# Side-chain edits in a minibinder for an NlpC/P60 domain protein

The target is an NlpC/P60 domain-containing protein from the FCB group of bacteria. All the structures and binding effects described here come from computer prediction, and none from experiment.

Target sequence: MIPTCQGRTHLPDVRLFYILLAGLWLSGCGMKPAPRYTPGSQTQTSTARARMMAVMESYIGVPYVYGGAGRRGIDCSGLVMVVFQQAAGVRLPHRAARLREMGTGVARRKLRFGDLVFFNTSSRESGLHTGIYIGDSRFVHAGVSSGVTISNLDENYFKTRYIGARRLLKR

Starting binder, 76 residues in three helices: QKEAKELLEEAGAYNDEGFYYFNKGNGDKAIKEFDKAIELIKKGLELMNLEERKKVLPFLKPAVEQIIKAVEAARQ

Predicted complex (target, then binder):
């Protein structure tokens, strides 16, 4: 018989959901370290593109944490901030809405490596998601269910929410 | 079907909205957004098989833990 606890029915669903996640976690799912990307060979070290790709690859698999900007957790604008700082020495704000106003606007057809792409992910004014375009309709971003990953602009979710791009790097 | 992935991506938007209101001191709106995020995570997971759940749970756990802490703080 499942016990009924009156105190638990007065709590928000977040606590019950956490208990269920802990149960799923304990059912034999082992913790695995994030895969470490190791480049096969030295690429041209004099190009900002190569440095940016290397930094982005080093963050693949880092989990999503709101307000995060580090290896233990990172959000979408935090990823943009750390990549540009580490690869290009460019200081950027840790806010997607501010990033949306920087640089020059770029038409979808003219996207180049390093352009920031933006998505409206909520009907609310603060629902803005961002990532870094890497070519072939692909972009790197931090997602809540995937961590830092590569996704495609042609996926239905991103395609229908795409609102524009900004170019911050000259070239 | 891509419905589960889309629900989890949408949950991320509600997660961020919740923290937006939480940081502005609007606990009531923060909790409403967080409840929606959790609802969508639950629905997304229900549509996934075991192998799919194993891929996403390590990423979802830190996000849900952060939500729980924020909801508890907002109720103070």
């Amino acid at each position: 018989m499942i016990p009924t606890c009156q105190g638990r029915t007065h709590l928000p669903d977040v606590r019950l959901f956490y208990i269920l996640l802990a149960g799923l976690w304990l059912s034999g799912c082992g913790m695995k370290p994030a895969p470490r990307y190791t480049p096969g060979s030295q690429t041209q070290t004099s190009t900002a593109r190569a440095r940016m790709m290397a930094v982005m690859e080093s963050y693949i698999g880092v989990p999503y944490v709101y307000g995060g900007a580090g290896r233990r957790g990172i959000d979408c604008s935090g990823l943009v901030m750390v990549v540009f700082q580490q690869a290009a020495g460019v200081r950027l704000p840790h806010r997607a809405a501010r990033l949306r106003e920087m640089g020059t606007g770029v038409a979808r057809r003219k996207l180049r490596f390093g352009d920031l792409v933006f998505f409206n992910t909520s009907s609310r004014e603060s629902g803005l998601h961002t990532g870094i375009y890497i070519g072939d309709s692909r972009f790197v971003h931090a997602g809540v269910s995937s961590g830092v990953t590569i996704s495609n602009l042609d996926e239905n979710y991103f395609k229908t929410r795409y609102i524009g791009a900004r170019r911050l790097l000259k070239r | 079907q891509k419905e589960a992935k889309e629900l989890l991506e949408e949950a991320g938007a509600y997660n961020d909205e919740g923290f937006y209101y939480f940081n502005k001191g609007n606990g009531d709106k923060a909790i409403k957004e967080f409840d929606k995020a959790i609802e969508l995570i639950k629905k997304g997971l229900e549509l996934m098989n075991l192998e799919e759940r194993k891929k996403v749970l390590p990423f979802l756990k830190p996000a849900v833990e952060q939500i729980i802490k924020a909801v508890e703080a907002a109720r103070q």

The site combines a largely hydrophobic stretch of the target, including Val14, Phe17, Tyr18 and Leu21, with loops bearing Tyr64, Tyr66, Ser126 and Ser145 and a helix bearing Tyr157. Binder helices 2 and 3 cover the hydrophobic stretch, while helix 1 runs along the loops and meets target Tyr157. Each mutant is made from the current lead, the best design so far, and compared with it.

## E17N

E17N is predicted to bind better than the starting design. In helix 1, binder Glu17 lies against target Arg124 and hydrogen-bonds to target Ser126 and the Gly127 backbone. The shorter, neutral asparagine keeps only the Arg124 contact. The binder shifts, and its Ile38 leaves target Val14. These losses do not explain the gain. E17N is carried forward.

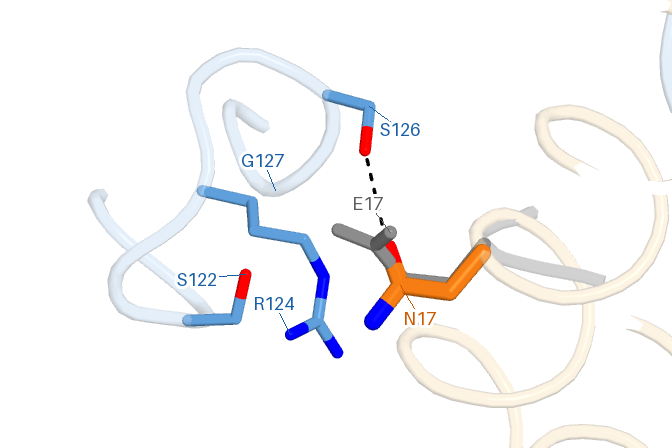
E17N near target Ser122, Arg124, Ser126 and Gly127, with the old side chain gray, the new one orange and target residues blue. These views use one predicted model apiece and draw its polar contacts as dashes; some don't hold up in repeat predictions, and the text doesn't count them.

## D35M+A63D

D35M+A63D is computed to be strongly unfavorable, and the model cannot place the mutant reliably. In the current lead, Asp35 of helix 2 has no lasting contact with the target, and Ala63 of helix 3 just grazes target Val144. An aspartate beside that valine could be costly to strip of water, though the two edits cannot be separated. Both are dropped.

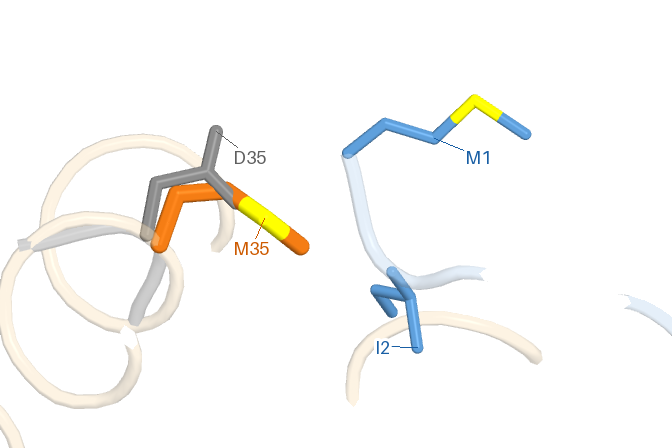
D35M near target Met1 and Ile2, with the mutant superimposed on the earlier design's pose.

## L8T+N17Q

With L8T+N17Q, the modelled interaction gets much weaker. Both edits lie in helix 1. Thr8 keeps the leucine's contact with target Ser145 and adds a hydrogen bond to it, while Gln17 stays against target Arg124 and bonds to target Ser126. However, the binder moves, separating its Asp16 from target Tyr64 and its Val56 from target Ser145, even as its Gln66 engages target Tyr66. The new hydrogen bonds may not repay the loss of leucine's bulk or the altered fit. Neither edit is kept.

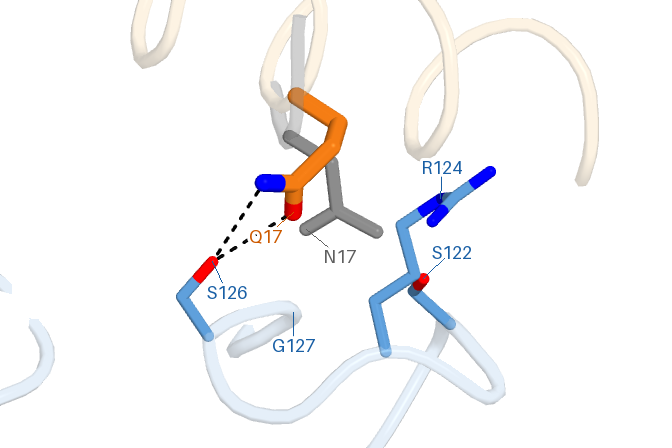
N17Q beside target Ser122, Arg124, Ser126 and Gly127.

## N23Q+V71A

N23Q+V71A leaves predicted binding about the same. The extra methylene of Gln23 in helix 1 turns a glancing contact with target Tyr66 into a fuller one. Position 71 in helix 3 has no consistent partner here as either valine or alanine. The binder shifts without a net benefit, and the current lead stands.

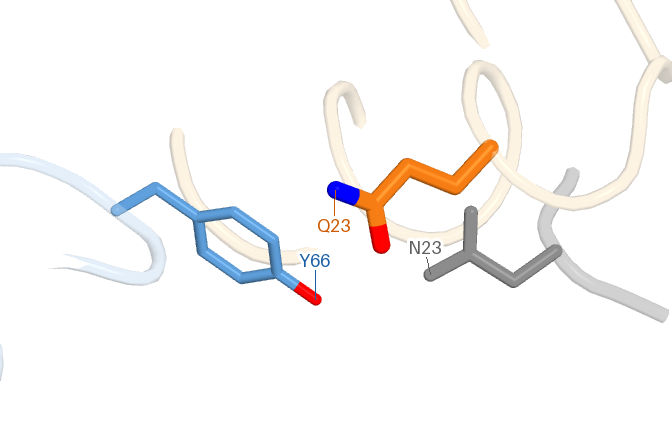
N23Q beside target Tyr66.

## N15F+E65D

N15F+E65D is a better predicted binder. Asn15 in helix 1 only skims target Tyr64, Tyr66 and Val144, whereas phenylalanine rests against all three. Its large nonpolar ring suits such aromatic and aliphatic neighbors. In helix 3, Asp65 forms a hydrogen bond to target Tyr18 that Glu65 lacks in the current lead.

The binder also resettles. Its Glu10 and Lys42 form salt bridges with target Arg161 and Asp13, respectively, and its Ile38 returns to target Val14, while its Val56 leaves target Ser145. Either edit could contribute to the gain, and both are carried forward.

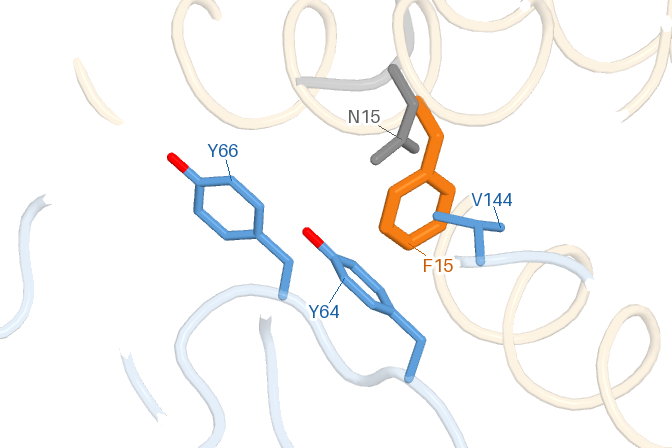
N15F among target Tyr64, Tyr66 and Val144.

## G12V+D65W

G12V+D65W is expected to hurt binding severely, and no dependable bound arrangement emerges. Gly12 in helix 1 sits just within reach of target Val144, where a branched side chain may have no room. Tryptophan at binder position 65 replaces the carboxylate that bonds to target Tyr18 with a bulky ring. Crowding at either place is plausible, and both edits are discarded.

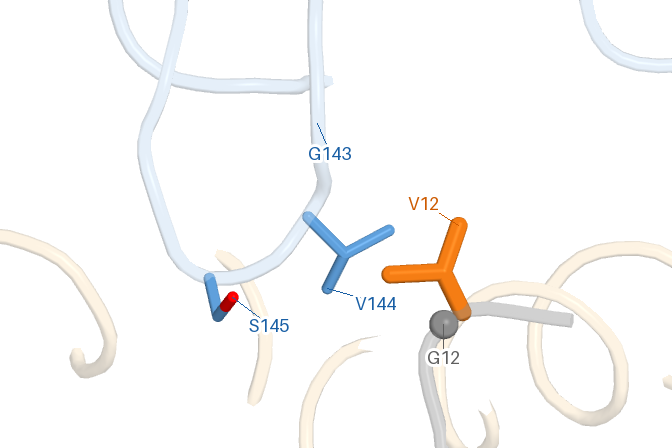
G12V near target Gly143, Val144 and Ser145, with the mutant overlaid on the earlier design's pose.

## F19L+E51K

F19L+E51K is predicted to bind far worse. Leu19 in helix 1 still meets target Tyr66, as the phenylalanine does, and position 51 in helix 3 stays clear of the target with either charge. Elsewhere, binder Leu60 gains target Val144, but binder Phe15 loses it. The salt bridge to target Arg161 also goes, as does the contact between binder Leu45 and target Phe17. The cost may be indirect, since contacts at the edited positions do not account for it. The current lead is retained.

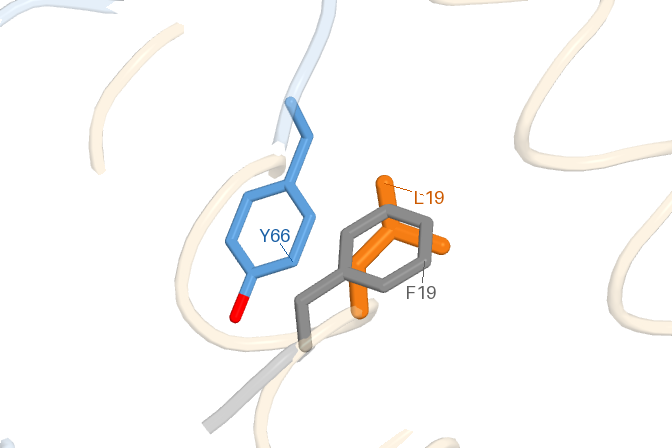
F19L next to target Tyr66.

## E9Y+I68E

The modelled interaction gets stronger with E9Y+I68E. Glu9 in helix 1 lies against target Tyr157 and makes a backbone hydrogen bond to it. Tyrosine preserves both interactions, extends the contact to target Glu155 and Phe158, and hydrogen-bonds to Glu155. A ring with a hydroxyl suits this aromatic and acidic patch, and it removes a negative charge from the area.

In helix 3, Glu68 keeps the isoleucine's contacts with target Val14 and Tyr18 and adds a hydrogen bond to Tyr18. Binder Tyr20 also reaches target Glu125, while binder Lys54 leaves target Gly30. The two edits join the current lead together.

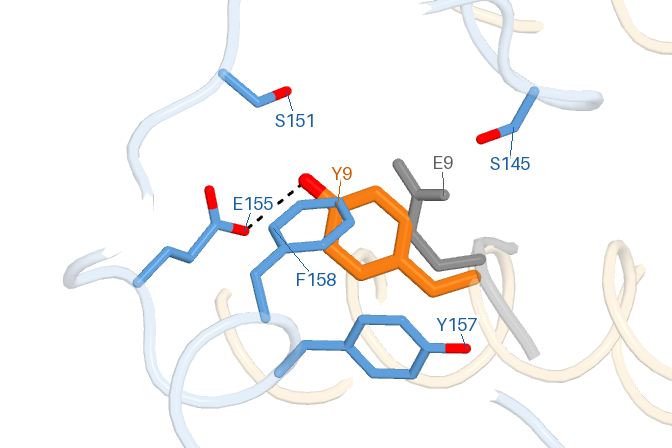
E9Y near target Ser145, Glu155, Tyr157 and Phe158.

## N17E+I41M

N17E+I41M is computed to be roughly neutral. Binder Asn17 by now hydrogen-bonds to target Ser122 and Ser126, and glutamate does the same while also touching target Arg124. In helix 2, Met41 trades a faint contact with target Phe17 for one with target Val144. The earlier preference for asparagine may therefore depend on the surrounding design. The current lead is unchanged.

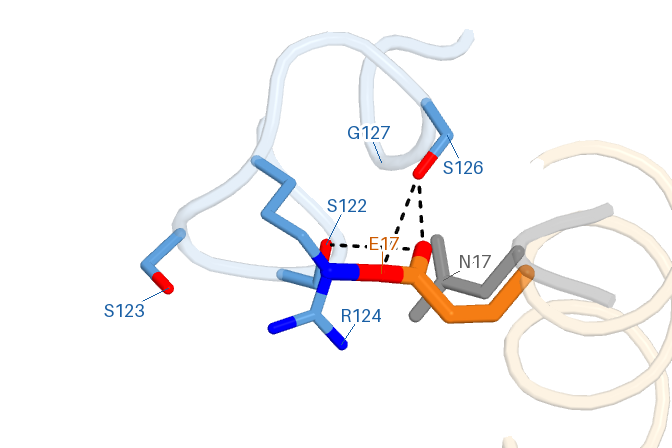
N17E along the target loop containing Ser122, Arg124 and Ser126.

## K54Q+A63T

K54Q+A63T is a poorer predicted binder. Both edits are in helix 3. Gln54 settles against target Leu24 and Lys32, where lysine only brushes target Leu24 and Cys29. Thr63 lightly touches target Tyr64 as well as Val144. Binder Val56 and Leu60 gain contacts, but binder Phe15 loses target Val144 and binder Gln66 loses its bond to the target Tyr64 backbone.

Together with the A63D mutant, this suggests limited room at position 63, although each test includes a second edit. The pair is not kept.

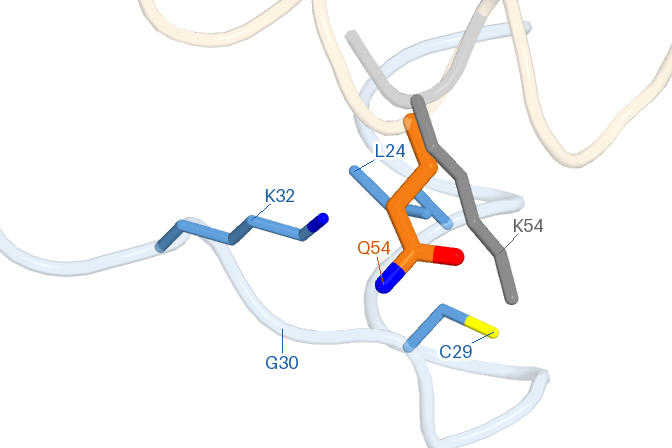
K54Q near target Leu24, Cys29 and Lys32.

## I41M+R75L

Predicted binding hardly changes with I41M+R75L. Binder Met41 again just reaches target Val144. At the end of helix 3, leucine gives up the arginine's marginal contact with target Leu11. New hydrogen bonds from binder Glu6 to target Asn156 and from binder Lys42 to the target Asp13 backbone bring no net gain. Both edited positions appear peripheral, and the current lead stays.

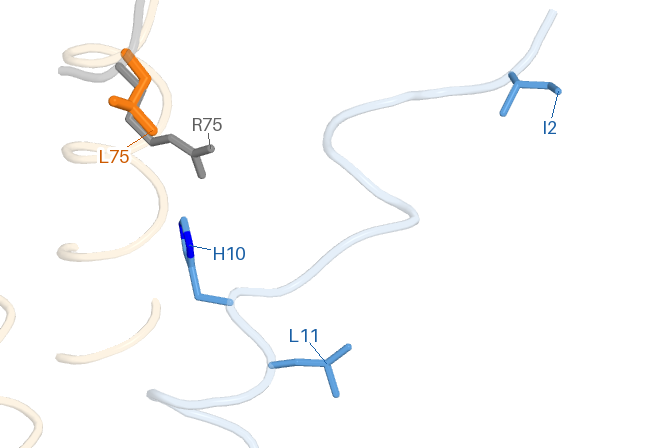
R75L near target Ile2, His10 and Leu11.

## E46A+D65E

E46A+D65E is expected neither to help nor to hurt binding. Ala46 in helix 2 forfeits a slight contact with target Leu16. Binder Glu65 remains near target Tyr18 without the aspartate's hydrogen bond, and binder Tyr20 leaves target Glu125. The bond from position 65 thus seems dispensable here, perhaps because binder Glu68 also engages Tyr18. Neither edit is adopted.

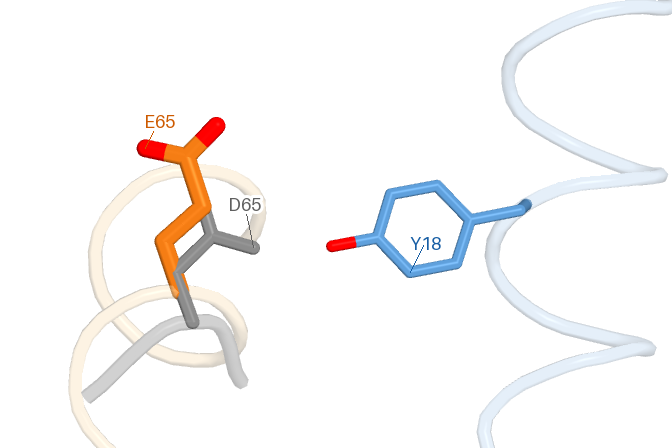
D65E beside target Tyr18.

## F19M

F19M is predicted to bind about as well as the current lead. Methionine takes over the contact with target Tyr66, so binder position 19 does not seem to need an aromatic ring. Binder Asp35 and Lys42 gain hydrogen bonds to target His10 and Asp13, while binder Phe15, Tyr20 and Gln66 each lose an interaction. The earlier F19L+E51K penalty could reflect leucine's branched shape or the accompanying charge reversal. Phe19 is retained.

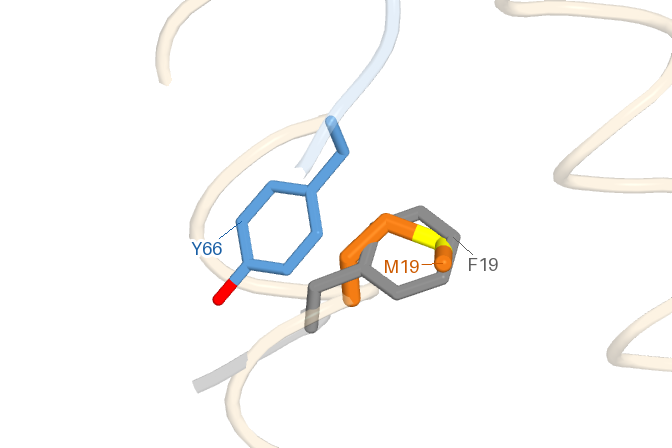
F19M against target Tyr66.

## E10T+E46D

With E10T+E46D, the modelled interaction is essentially unchanged. Glu10 in helix 1 now only skirts target Tyr157 and Arg161, and threonine keeps just the light Tyr157 contact. Binder Asp46 falls short of target Leu16. Shortening these marginal side chains appears to cost little, and the current lead remains.

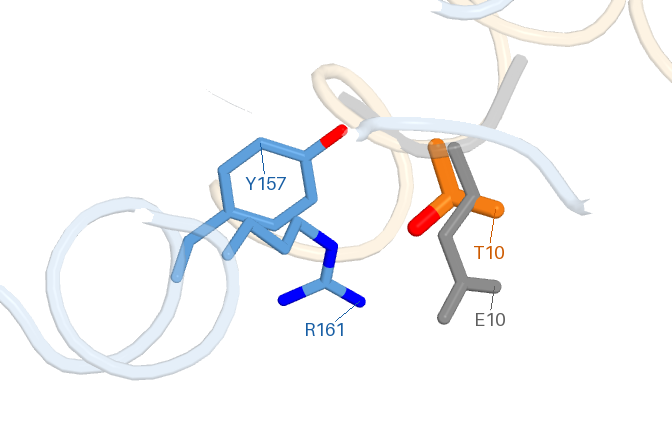
E10T near target Tyr157 and Arg161.

## R53L+E68L

R53L+E68L is an equivalent predicted binder. In helix 3, Arg53 brushes target Leu20 and Leu24, and leucine brushes only the latter. Binder Leu68 loses the hydrogen bond to target Tyr18 but still covers that ring and target Val14, and it adds target Pro12. Nonpolar contact may substitute for the bond. This hints that Tyr9 matters more in the earlier E9Y+I68E gain, though no mutant isolates it. The edits are not carried forward.

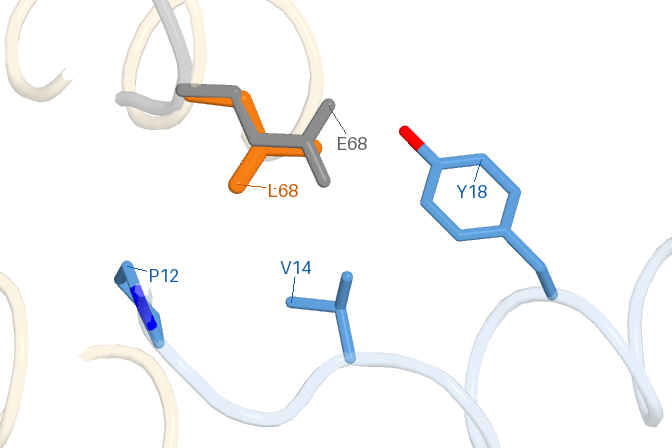
E68L beside target Pro12, Val14 and Tyr18.

## F59T+L60H

F59T+L60H is computed to be highly unfavorable. In helix 3, Phe59 spans target Gly61, Pro63 and the segment from Ser145 to Gly147. Threonine hydrogen-bonds to the target Ser145 backbone but no longer reaches Gly61 or Pro63. Binder Leu60 lies against target Phe17 and Ser145, whereas the more polar histidine only grazes Ser145.

The binder shifts. Its Pro62 meets target Pro63, but its Leu57 loses target Phe17 and Leu24, and its Tyr9 loses packing against target Glu155. The two hydrophobic side chains probably anchor the helix, though their separate shares are unknown. Both edits are dropped.

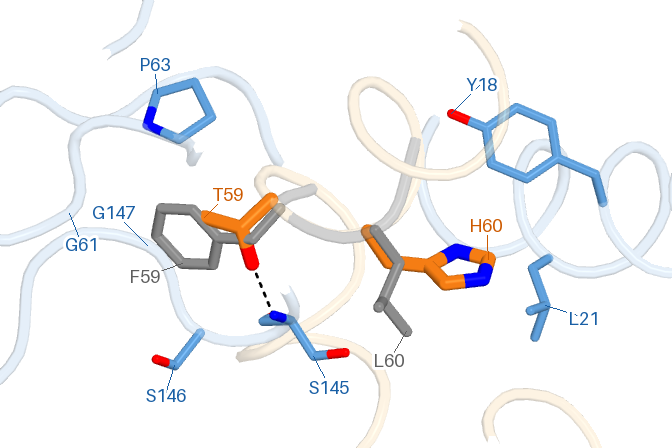
F59T+L60H near target Pro63, Ser145, Ser146 and Gly147.

## The final design

The best design overall is E9Y+N15F+E17N+E65D+I68E. It is predicted to bind far better than the starting design, and its interface is modelled with confidence.

Final sequence: QKEAKELLYEAGAYFDNGFYYFNKGNGDKAIKEFDKAIELIKKGLELMNLEERKKVLPFLKPAVDQIEKAVEAARQ

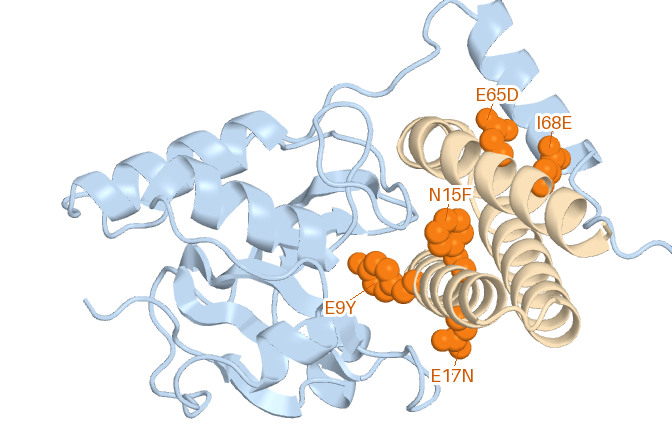
The whole final complex, with the target pale blue, the binder pale orange and the side chains that differ from the start as orange spheres.

## What this target wants from a binder

The predictions favor aromatic side chains at three binder positions: Tyr9 against target Glu155, Tyr157 and Phe158; Phe15 against target Tyr64, Tyr66 and Val144; and Phe59 across target Pro63 and Ser145 to Gly147. The evidence for each comes from paired edits. Binder Leu57, Leu60 and Val64 supply nonpolar cover for target Phe17 and its neighbors, although positions 57 and 64 are not varied.

Other binder positions allow a choice. Asparagine or glutamate at 17 suits the target's serine-rich loop, and phenylalanine or methionine at 19 suits target Tyr66. Around target Tyr18, position 65 accepts either acidic residue, and 68 accepts glutamate or leucine. Edits at the fringe, including 10, 41, 46 and 75, change little.

The predictions favor keeping binder Gly12 and Ala63 small near target Val144, and they caution against tryptophan at 65 and the F19L+E51K pair. They also weigh against trading the hydrophobic side chains at 8, 59 and 60 for polar ones, even when the exchange adds a hydrogen bond.